Interviewer: How does a nanobody grip a surface crowded with carboxylates, which are costly to strip of water, and offering little hydrophobic relief? That is the problem at this site on a DUF3887 domain-containing protein from Terrisporobacter.

The target is: MKKLRLLLMITLGCVMLGGCSSNKLSDDFNEEELKTTTKEVIQRLCNEEYDKIKEMSGKELIDAGVTEKIKEVWEPMAKDLGKFHSFDKEAVVGNGDQATVVIISKFENGNVKFTISYNKDMKLTGFYIK

The starting nanobody is: QLQLVESGGGLVQAGGSMRLSCAASRNVDIYSAGWHRQAPGKQRELVAKIFEDSTKYADSVKGRFTISRDNTKNTVYLQMNSLKVEDTAVYYCAARLRTPGNLYWGQGTQVTVSS

Co-folded model of the target and the binder:
């Protein structure tokens, strides 16, 4: 199913946690805005505000039905994870004309790696939870 | 219902300076803002962005242009120094009130740099 790929990780194999390449981020982006926006997305997810996440999503993500799938993936995980504690390590990676943000978030019973991609209009183009 | 209104454009000689202003039509907090420009026959391009104290500039304007905001007036500025003929364009203000959220655009103001 091609639509699952819209949830996929950074394809260039370079994550800022591994020491690659903030110099690949296009000038169209502001790194601090990307990090702050991603934390707000994660908090909206934790508050089950899926409609607000859909509002920020790009047309391709909406058309692929990914915004509806976020609830199905998240809610079983959230039951096991317990309460949100904090944001931990944060990385921003450029990917052509897009930006990808990786934030590790700590929960009561485990950690989650959020990988979220944006176009230059700051609309979501990728959403992955691990 | 939100309108962004640009002002300060006009005609200026090369090497001169100009300050553009962008004000929101109502008293709202601005999450992030930017300036874009469109020259005749070209696509609209980003000039500068601001988020809190963090700024980002297109390479073509670095060192010459400064984006800023007035926290008390819901106003965003673009100070343009050392202007060049290639800076001639319609300049547009853009802002978000929240994220995720829509980007609001102004009507544009003409900047013309003569040699």
């Amino acid at each position: 199913m091609k639509k699952l790929r819209l949830l996929l990780m950074i394809t260039l194999g370079c994550v800022m946690l591994g020491g690659c390449s903030s110099n690949k981020l296009s000038d169209d982006f502001n790194e601090e805005e990307l990090k702050t926006t991603t934390k707000e997305v994660i908090q909206r997810l934790c508050n089950e505000e899926y409609d607000k996440i859909k509002e920020m999503s790009g047309k391709e993500l909406i058309d692929a039905g990914v915004t509806e799938k976020i609830k199905e993936v998240w809610e079983p995980m959230a039951k096991d994870l317990g309460k949100f504690h904090s944001f931990d390590k944060e990385a921003v990676v450029g990917n052509g004309d897009q930006a990808t943000v990786v934030i590790i978030s700590k929960f009561e019973n485990g950690n989650v790696k959020f990988t979220i991609s944006y176009n230059k209009d700051m609309k979501l183009t990728g959403f992955y939870i691990k | 219902q939100l309108q962004l209104v640009e002002s300060g454009g006009g005609l200026v000689q090369a090497g001169g300076s100009m300050r553009l202003s962008c004000a929101a039509s109502r008293n709202v907090d601005i999450y992030s803002a930017g300036w874009h420009r469109q020259a005749p026959g070209k696509q609209r391009e980003l000039v500068a962005k601001i988020f809190e104290d963090s700024t980002k500039y297109a390479d073509s304007v670095k060192g010459r242009f400064t984006i800023s905001r007035d926290n008390t007036k819901n106003t965003v500025y673009l100070q343009m120094n050392s202007l060049k003929v290639e800076d001639t364009a319609v300049y547009y203000c853009a802002a978000r009130l929240r994220t995720p959220g829509n980007l609001y655009w102004g009507q544009g103001t003409q900047v013309t740099v003569s040699s």

Designer: It starts with CDR1 and CDR2 against an acidic loop and helix, from target Asp27 to Thr37, while CDR3 reaches target Met56 and Met122. Numbering is sequential along each chain, not an antibody scheme. Every structure and binding outcome here is a computer prediction, not a measurement.

Interviewer: Are p.Glu52Lys in CDR2 and p.Leu97Ile in CDR3 tolerated together without loss of affinity?

Designer: Neither original residue has a lasting target contact. Yes, and predicted affinity even improves, so this becomes the incumbent, the design to build on. Lys52 only grazes target Thr36 and Ile97 finds no partner, but binder Lys56 gains packing against target Asn30, and binder Asn102 hydrogen-bonds to target Lys123. Reversing a negative charge may suit this acidic surface, though neither substitution can be credited alone.

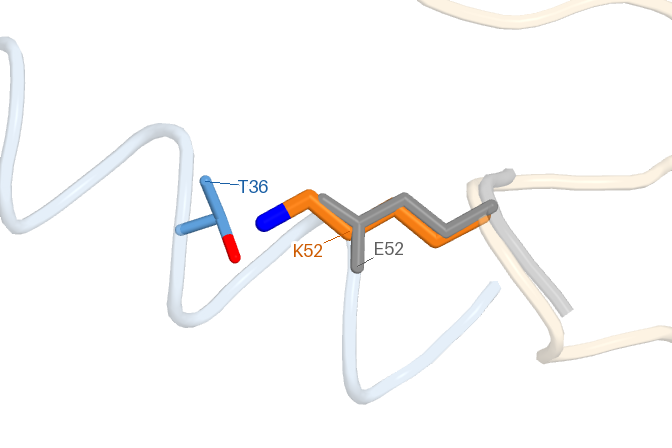
The p.Glu52Lys site beside target Thr36, with the old side chain gray, the new one orange and target residues blue. Here and below, any dashes link polar atoms that lie close in one sampled model; the description keeps to bonds found in a majority of the models.

Interviewer: Is p.Thr99Pro in CDR3 expected to increase affinity?

Designer: The threonine lies against target Thr37 and Glu40, hydrogen-bonding to the latter. No; little change is expected, and the incumbent stays. Proline merely brushes target Arg44, but a new salt bridge from binder Arg98 to target Glu40 may compensate.

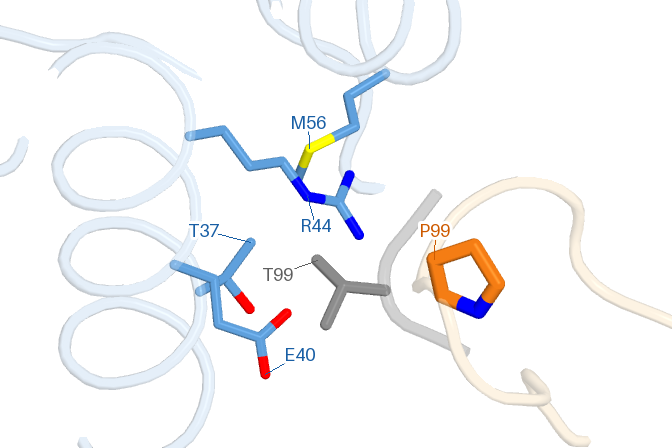
The p.Thr99Pro site with target Thr37, Glu40, Arg44 and Met56.

Interviewer: Do p.Tyr31Arg in CDR1 and p.Pro100Asp in CDR3 make a better binder?

Designer: The tyrosine hydrogen-bonds to target Thr37; the proline rests on target Arg44, Glu55 and Met56. No, a worse one is predicted. Arg31 keeps that bond and pairs with target Glu33 and Glu40, while Asp100 scarcely reaches target Lys123. The pose shifts and binder Ser54 loses its bonds to target Asn30, perhaps outweighing the new salt bridges.

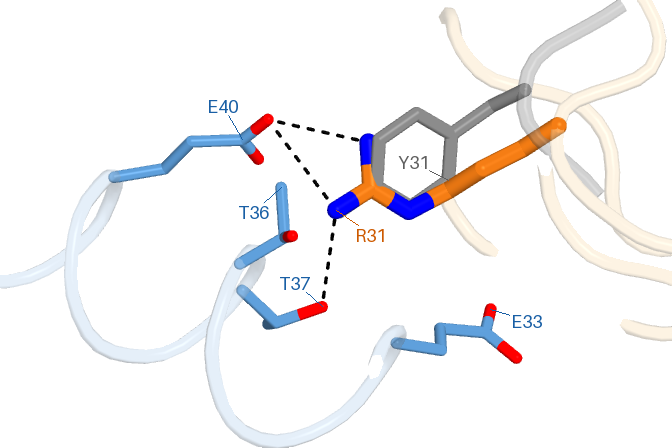
The p.Tyr31Arg site with target Glu33, Thr37 and Glu40.

Interviewer: Is p.Thr55Gln in CDR2 tolerated without loss of affinity?

Designer: The threonine only skims target Asn30. No, predicted affinity is lost. Glutamine holds no contact, and target Asn30 loses its bond to the binder's Ser54 backbone and its packing with binder Lys56. Threonine may help position its neighbours.

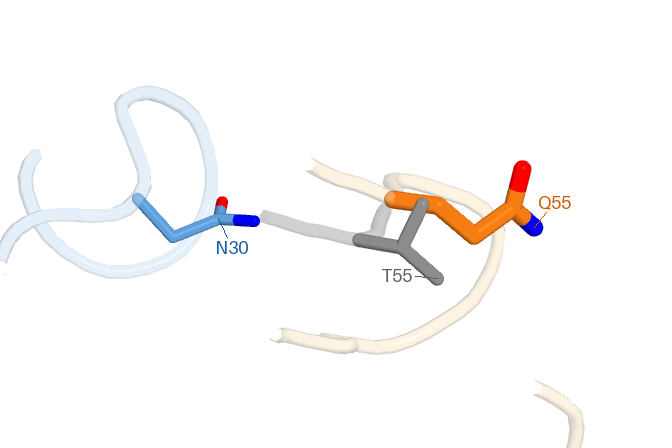
The p.Thr55Gln site with target Asn30.

Interviewer: Is p.Phe51Tyr in CDR2 expected to increase affinity?

Designer: The ring lies across target Glu32, Glu33 and Thr36 on the helix. No; about the same affinity is expected, so phenylalanine stays. Tyrosine covers the same residues, while a shifted pose gains some contacts elsewhere and loses others.

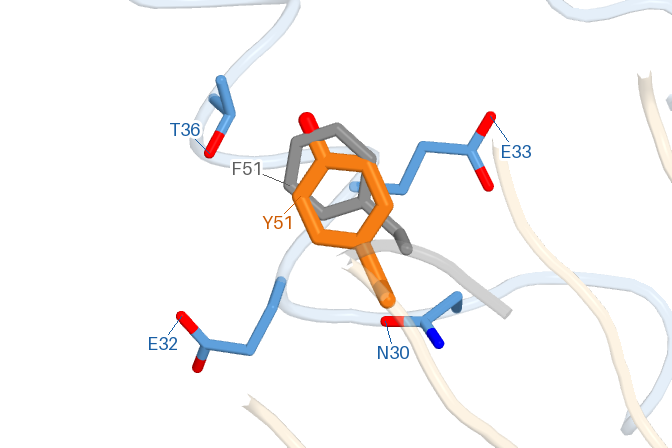
The p.Phe51Tyr site with target Glu32, Glu33 and Thr36.

Interviewer: Do p.Phe51His and p.Lys56Tyr, both in CDR2, make a better binder?

Designer: The phenylalanine covers that helix patch; the lysine touches target Asp27, Phe29 and Asn30, forming a salt bridge with the aspartate. No, a far worse one is predicted. No reliable pose emerges, so new contacts cannot be read. Losing the hydrophobic ring, the charge pair or both could be responsible.

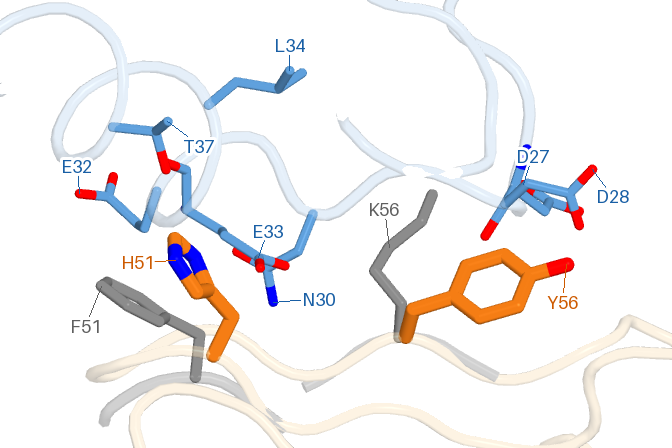
The p.Phe51His and p.Lys56Tyr variant laid onto the earlier pose, near target Asp27, Asn30, Glu32 and Glu33.

Interviewer: Are p.Ser54Gly and p.Tyr57Phe in CDR2 tolerated?

Designer: The serine bonds to target Asn30 through both backbone and side chain, and touches target Glu32; the tyrosine grazes target Asp27. No, predicted affinity falls sharply, and the pose is uncertain. Glycine removes a hydroxyl and may loosen the loop, but its effect cannot be separated from that of Phe57.

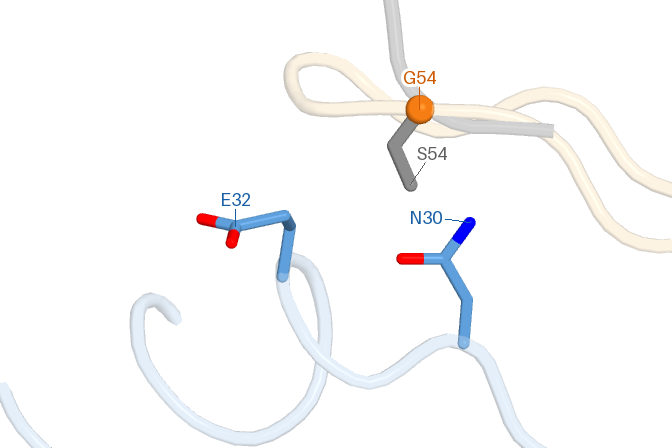
The p.Ser54Gly site laid onto the earlier pose, with target Asn30 and Glu32.

Interviewer: Is p.Gly101Trp in CDR3 expected to increase affinity?

Designer: The glycine has no persistent target contact. Yes, a large increase is expected, and this becomes the incumbent. Tryptophan packs against target Thr37, Met56 and Lys123 and hydrogen-bonds to the target's Met122 backbone, while its own backbone bonds to target Lys123. The indole probably supplies both a broad nonpolar face and a well-placed donor. Binder Arg98 also pairs with target Glu40, though close to target Arg44.

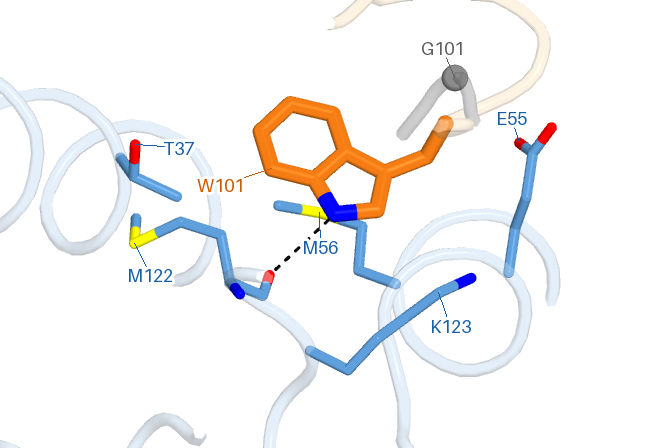
The p.Gly101Trp site with target Thr37, Met56, Met122 and Lys123.

Interviewer: On this incumbent, does p.Phe51Tyr make a better binder?

Designer: The phenylalanine still covers target Glu32, Glu33 and Thr36. No, a worse one is predicted. Tyrosine touches the same residues, so contacts do not explain it. A substitution that is neutral in one background can be costly in another.

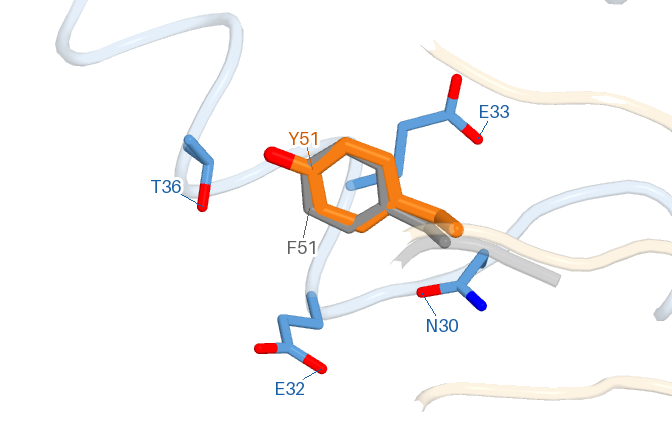
The p.Phe51Tyr site with target Asn30, Glu32, Glu33 and Thr36.

Interviewer: Are p.Tyr31Arg and p.Trp101Tyr tolerated together?

Designer: Binder Tyr31 touches target Glu33 and bonds to target Thr37; the tryptophan sits as just described. No, predicted affinity drops. Arg31 keeps the bond and pairs with target Glu40. Tyr101 contacts target Glu55, Met56, Met122 and Lys123, retaining the hydrogen bond to Met122 but not to Lys123. The smaller ring may fit less well, though either substitution could be responsible.

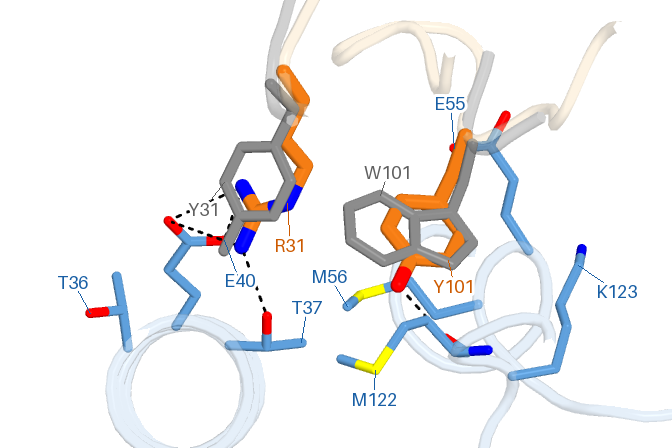
The p.Tyr31Arg and p.Trp101Tyr sites with target Thr37, Glu40, Met56 and Met122.

Interviewer: Is p.Arg98Lys in CDR3 expected to increase affinity?

Designer: The arginine pairs with target Glu40 but sits near positively charged target Arg44. Yes, an increase is expected, giving a new incumbent. Lysine keeps the salt bridge and packs against that glutamate without the close like charge. Reduced repulsion plausibly outweighs the contacts lost, including binder Trp101's backbone bond to target Lys123.

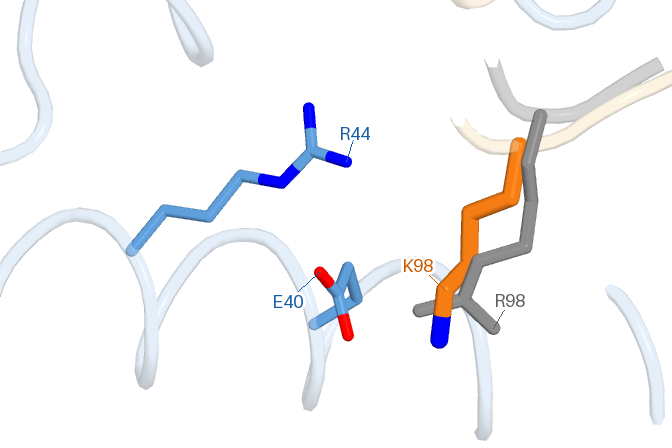
The p.Arg98Lys site with target Glu40 and Arg44.

Interviewer: Do p.Ser32Tyr in CDR1 and p.Phe51Gln make a better binder?

Designer: The serine hydrogen-bonds to target Glu33, part of the patch under the phenylalanine. No, a far worse one is predicted, with no dependable pose. Tyrosine might crowd that glutamate, or glutamine might fail to replace the ring's packing.

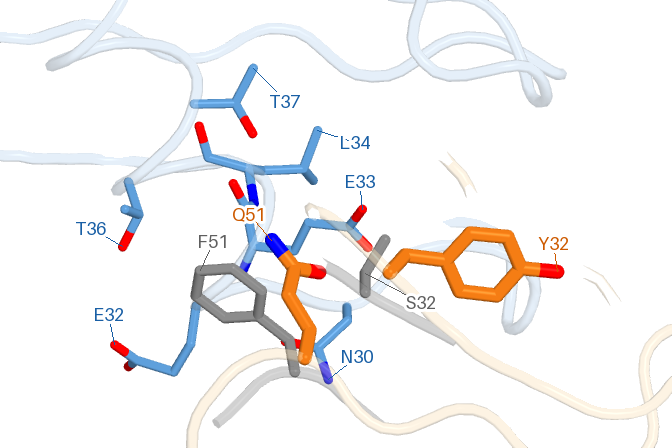
The p.Ser32Tyr and p.Phe51Gln variant laid onto the earlier pose, near target Glu32, Glu33 and Thr36.

Interviewer: Is p.Arg96Lys in CDR3 tolerated without loss of affinity?

Designer: The arginine hydrogen-bonds to the backbone of target Asp121. No, modelled affinity is lost. Lysine keeps that bond, while binder Lys49 loses its packing against target Asn30. The contacts offer no clear explanation, but the two cations are not interchangeable here.

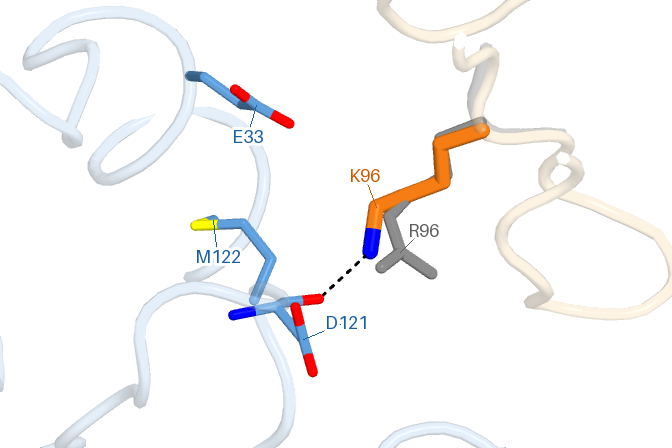
The p.Arg96Lys site with target Glu33, Asp121 and Met122.

Interviewer: Is p.Pro100His expected to increase affinity?

Designer: In this incumbent the proline just brushes target Glu55. No; a decrease is expected. Histidine hydrogen-bonds to that glutamate, but binder Trp101 loses its own packing and backbone bond there, apparently a poor exchange.

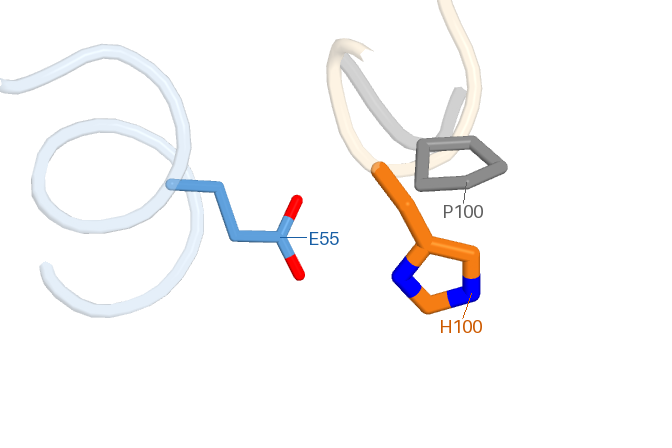
The p.Pro100His site with target Glu55.

Interviewer: Does p.Pro100Leu make a better binder?

Designer: It replaces the same light touch on target Glu55. No, a far worse one is predicted. Leucine finds no steady partner, binder Trp101 again loses its backbone bond, and binder Lys98 loses packing against target Glu40. Both replacements suggest that proline's constrained backbone shapes CDR3 for its neighbours.

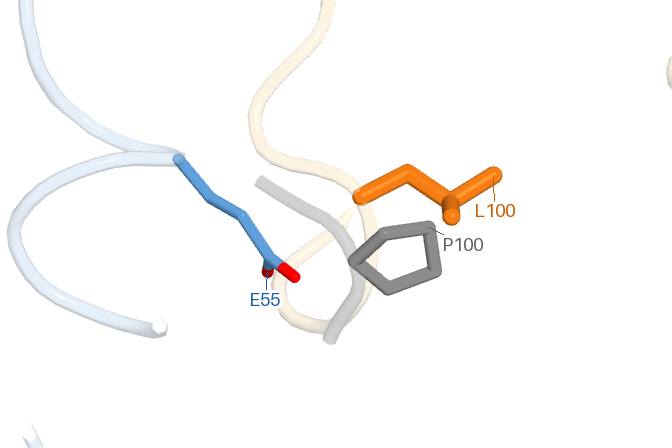
The p.Pro100Leu site with target Glu55.

Interviewer: Is p.Trp101Val tolerated?

Designer: The tryptophan now contacts target Thr37, Glu55, Met56 and Lys123, with hydrogen bonds to target Glu55 and the Met122 backbone. No, predicted affinity falls steeply. Valine retains only packing against target Met56 and Lys123, and binder Lys49 loses its salt bridge to target Glu33. A small hydrophobic group seemingly cannot replace the indole's reach and donor.

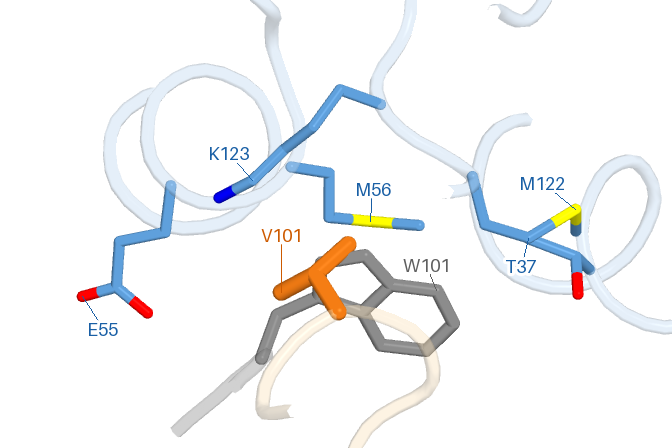
The p.Trp101Val site with target Thr37, Glu55, Met56, Met122 and Lys123.

Interviewer: Are p.Ser32Arg and p.Ser54Tyr expected to increase affinity?

Designer: These serines hydrogen-bond to target Glu33 and Asn30, respectively. No; a large decrease is expected. Arg32 forms a salt bridge with target Glu33, but binder Lys49 loses its own. Tyr54 leans on target Asn30 without hydrogen bonds. Either bulky replacement may disrupt this polar network.

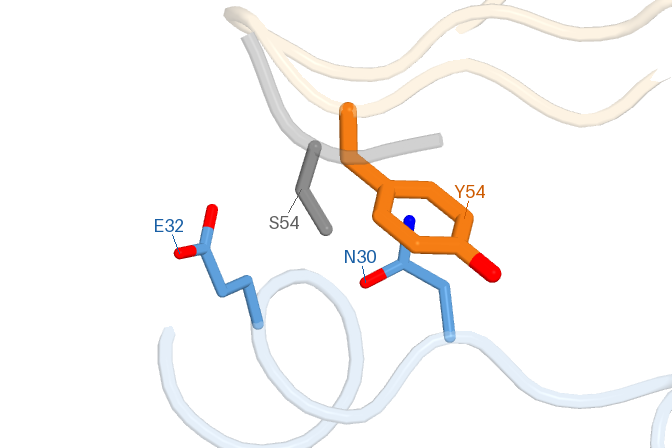
The p.Ser54Tyr site with target Asn30 and Glu32.

Interviewer: Does p.Ser54Thr make a better binder?

Designer: The serine bonds to target Asn30 and rests against target Glu32. No, it is predicted to be much the same, so the incumbent stays. Threonine loses the backbone bond but keeps the side-chain bond and packing, suggesting that a small hydroxyl-bearing residue suffices.

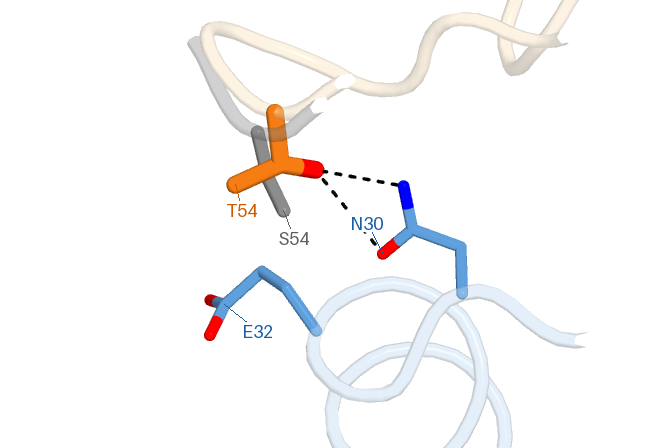
The p.Ser54Thr site with target Asn30 and Glu32.

Interviewer: Which design is best overall?

Designer: The one carrying p.Glu52Lys, p.Leu97Ile, p.Arg98Lys and p.Gly101Trp. It is predicted to bind far better than the start, with a confidently modelled interface.

Its sequence is: QLQLVESGGGLVQAGGSMRLSCAASRNVDIYSAGWHRQAPGKQRELVAKIFKDSTKYADSVKGRFTISRDNTKNTVYLQMNSLKVEDTAVYYCAARIKTPWNLYWGQGTQVTVSS

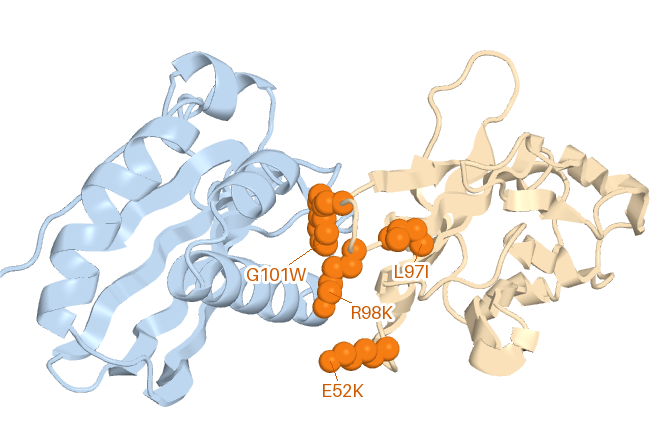
The final complex, with the target pale blue, the binder pale orange and side chains that differ from the start as orange spheres.

Interviewer: What does this target want from a binder?

Designer: The predictions favor tryptophan at binder position 101, spanning the patch around target Met56 and bonding to the target's Met122 backbone, with proline at 100 probably shaping the loop. They favor phenylalanine at 51 against the helix, small hydroxyl-bearing residues at 32 and 54 for target Glu33 and Asn30, and tyrosine at 31 for target Thr37, although 31 and 32 change only in paired substitutions. Threonine at 55 and arginine at 96 are also worth keeping.

Positive charge is favored where it is well placed: binder Lys49, Lys56 and Lys98 meet target Glu33, Asp27 and Glu40, respectively. The predictions argue against crowding target Arg44 with another arginine, putting bulky residues at the interface serines, shrinking the tryptophan, or adding a polar contact at the expense of a neighbour's.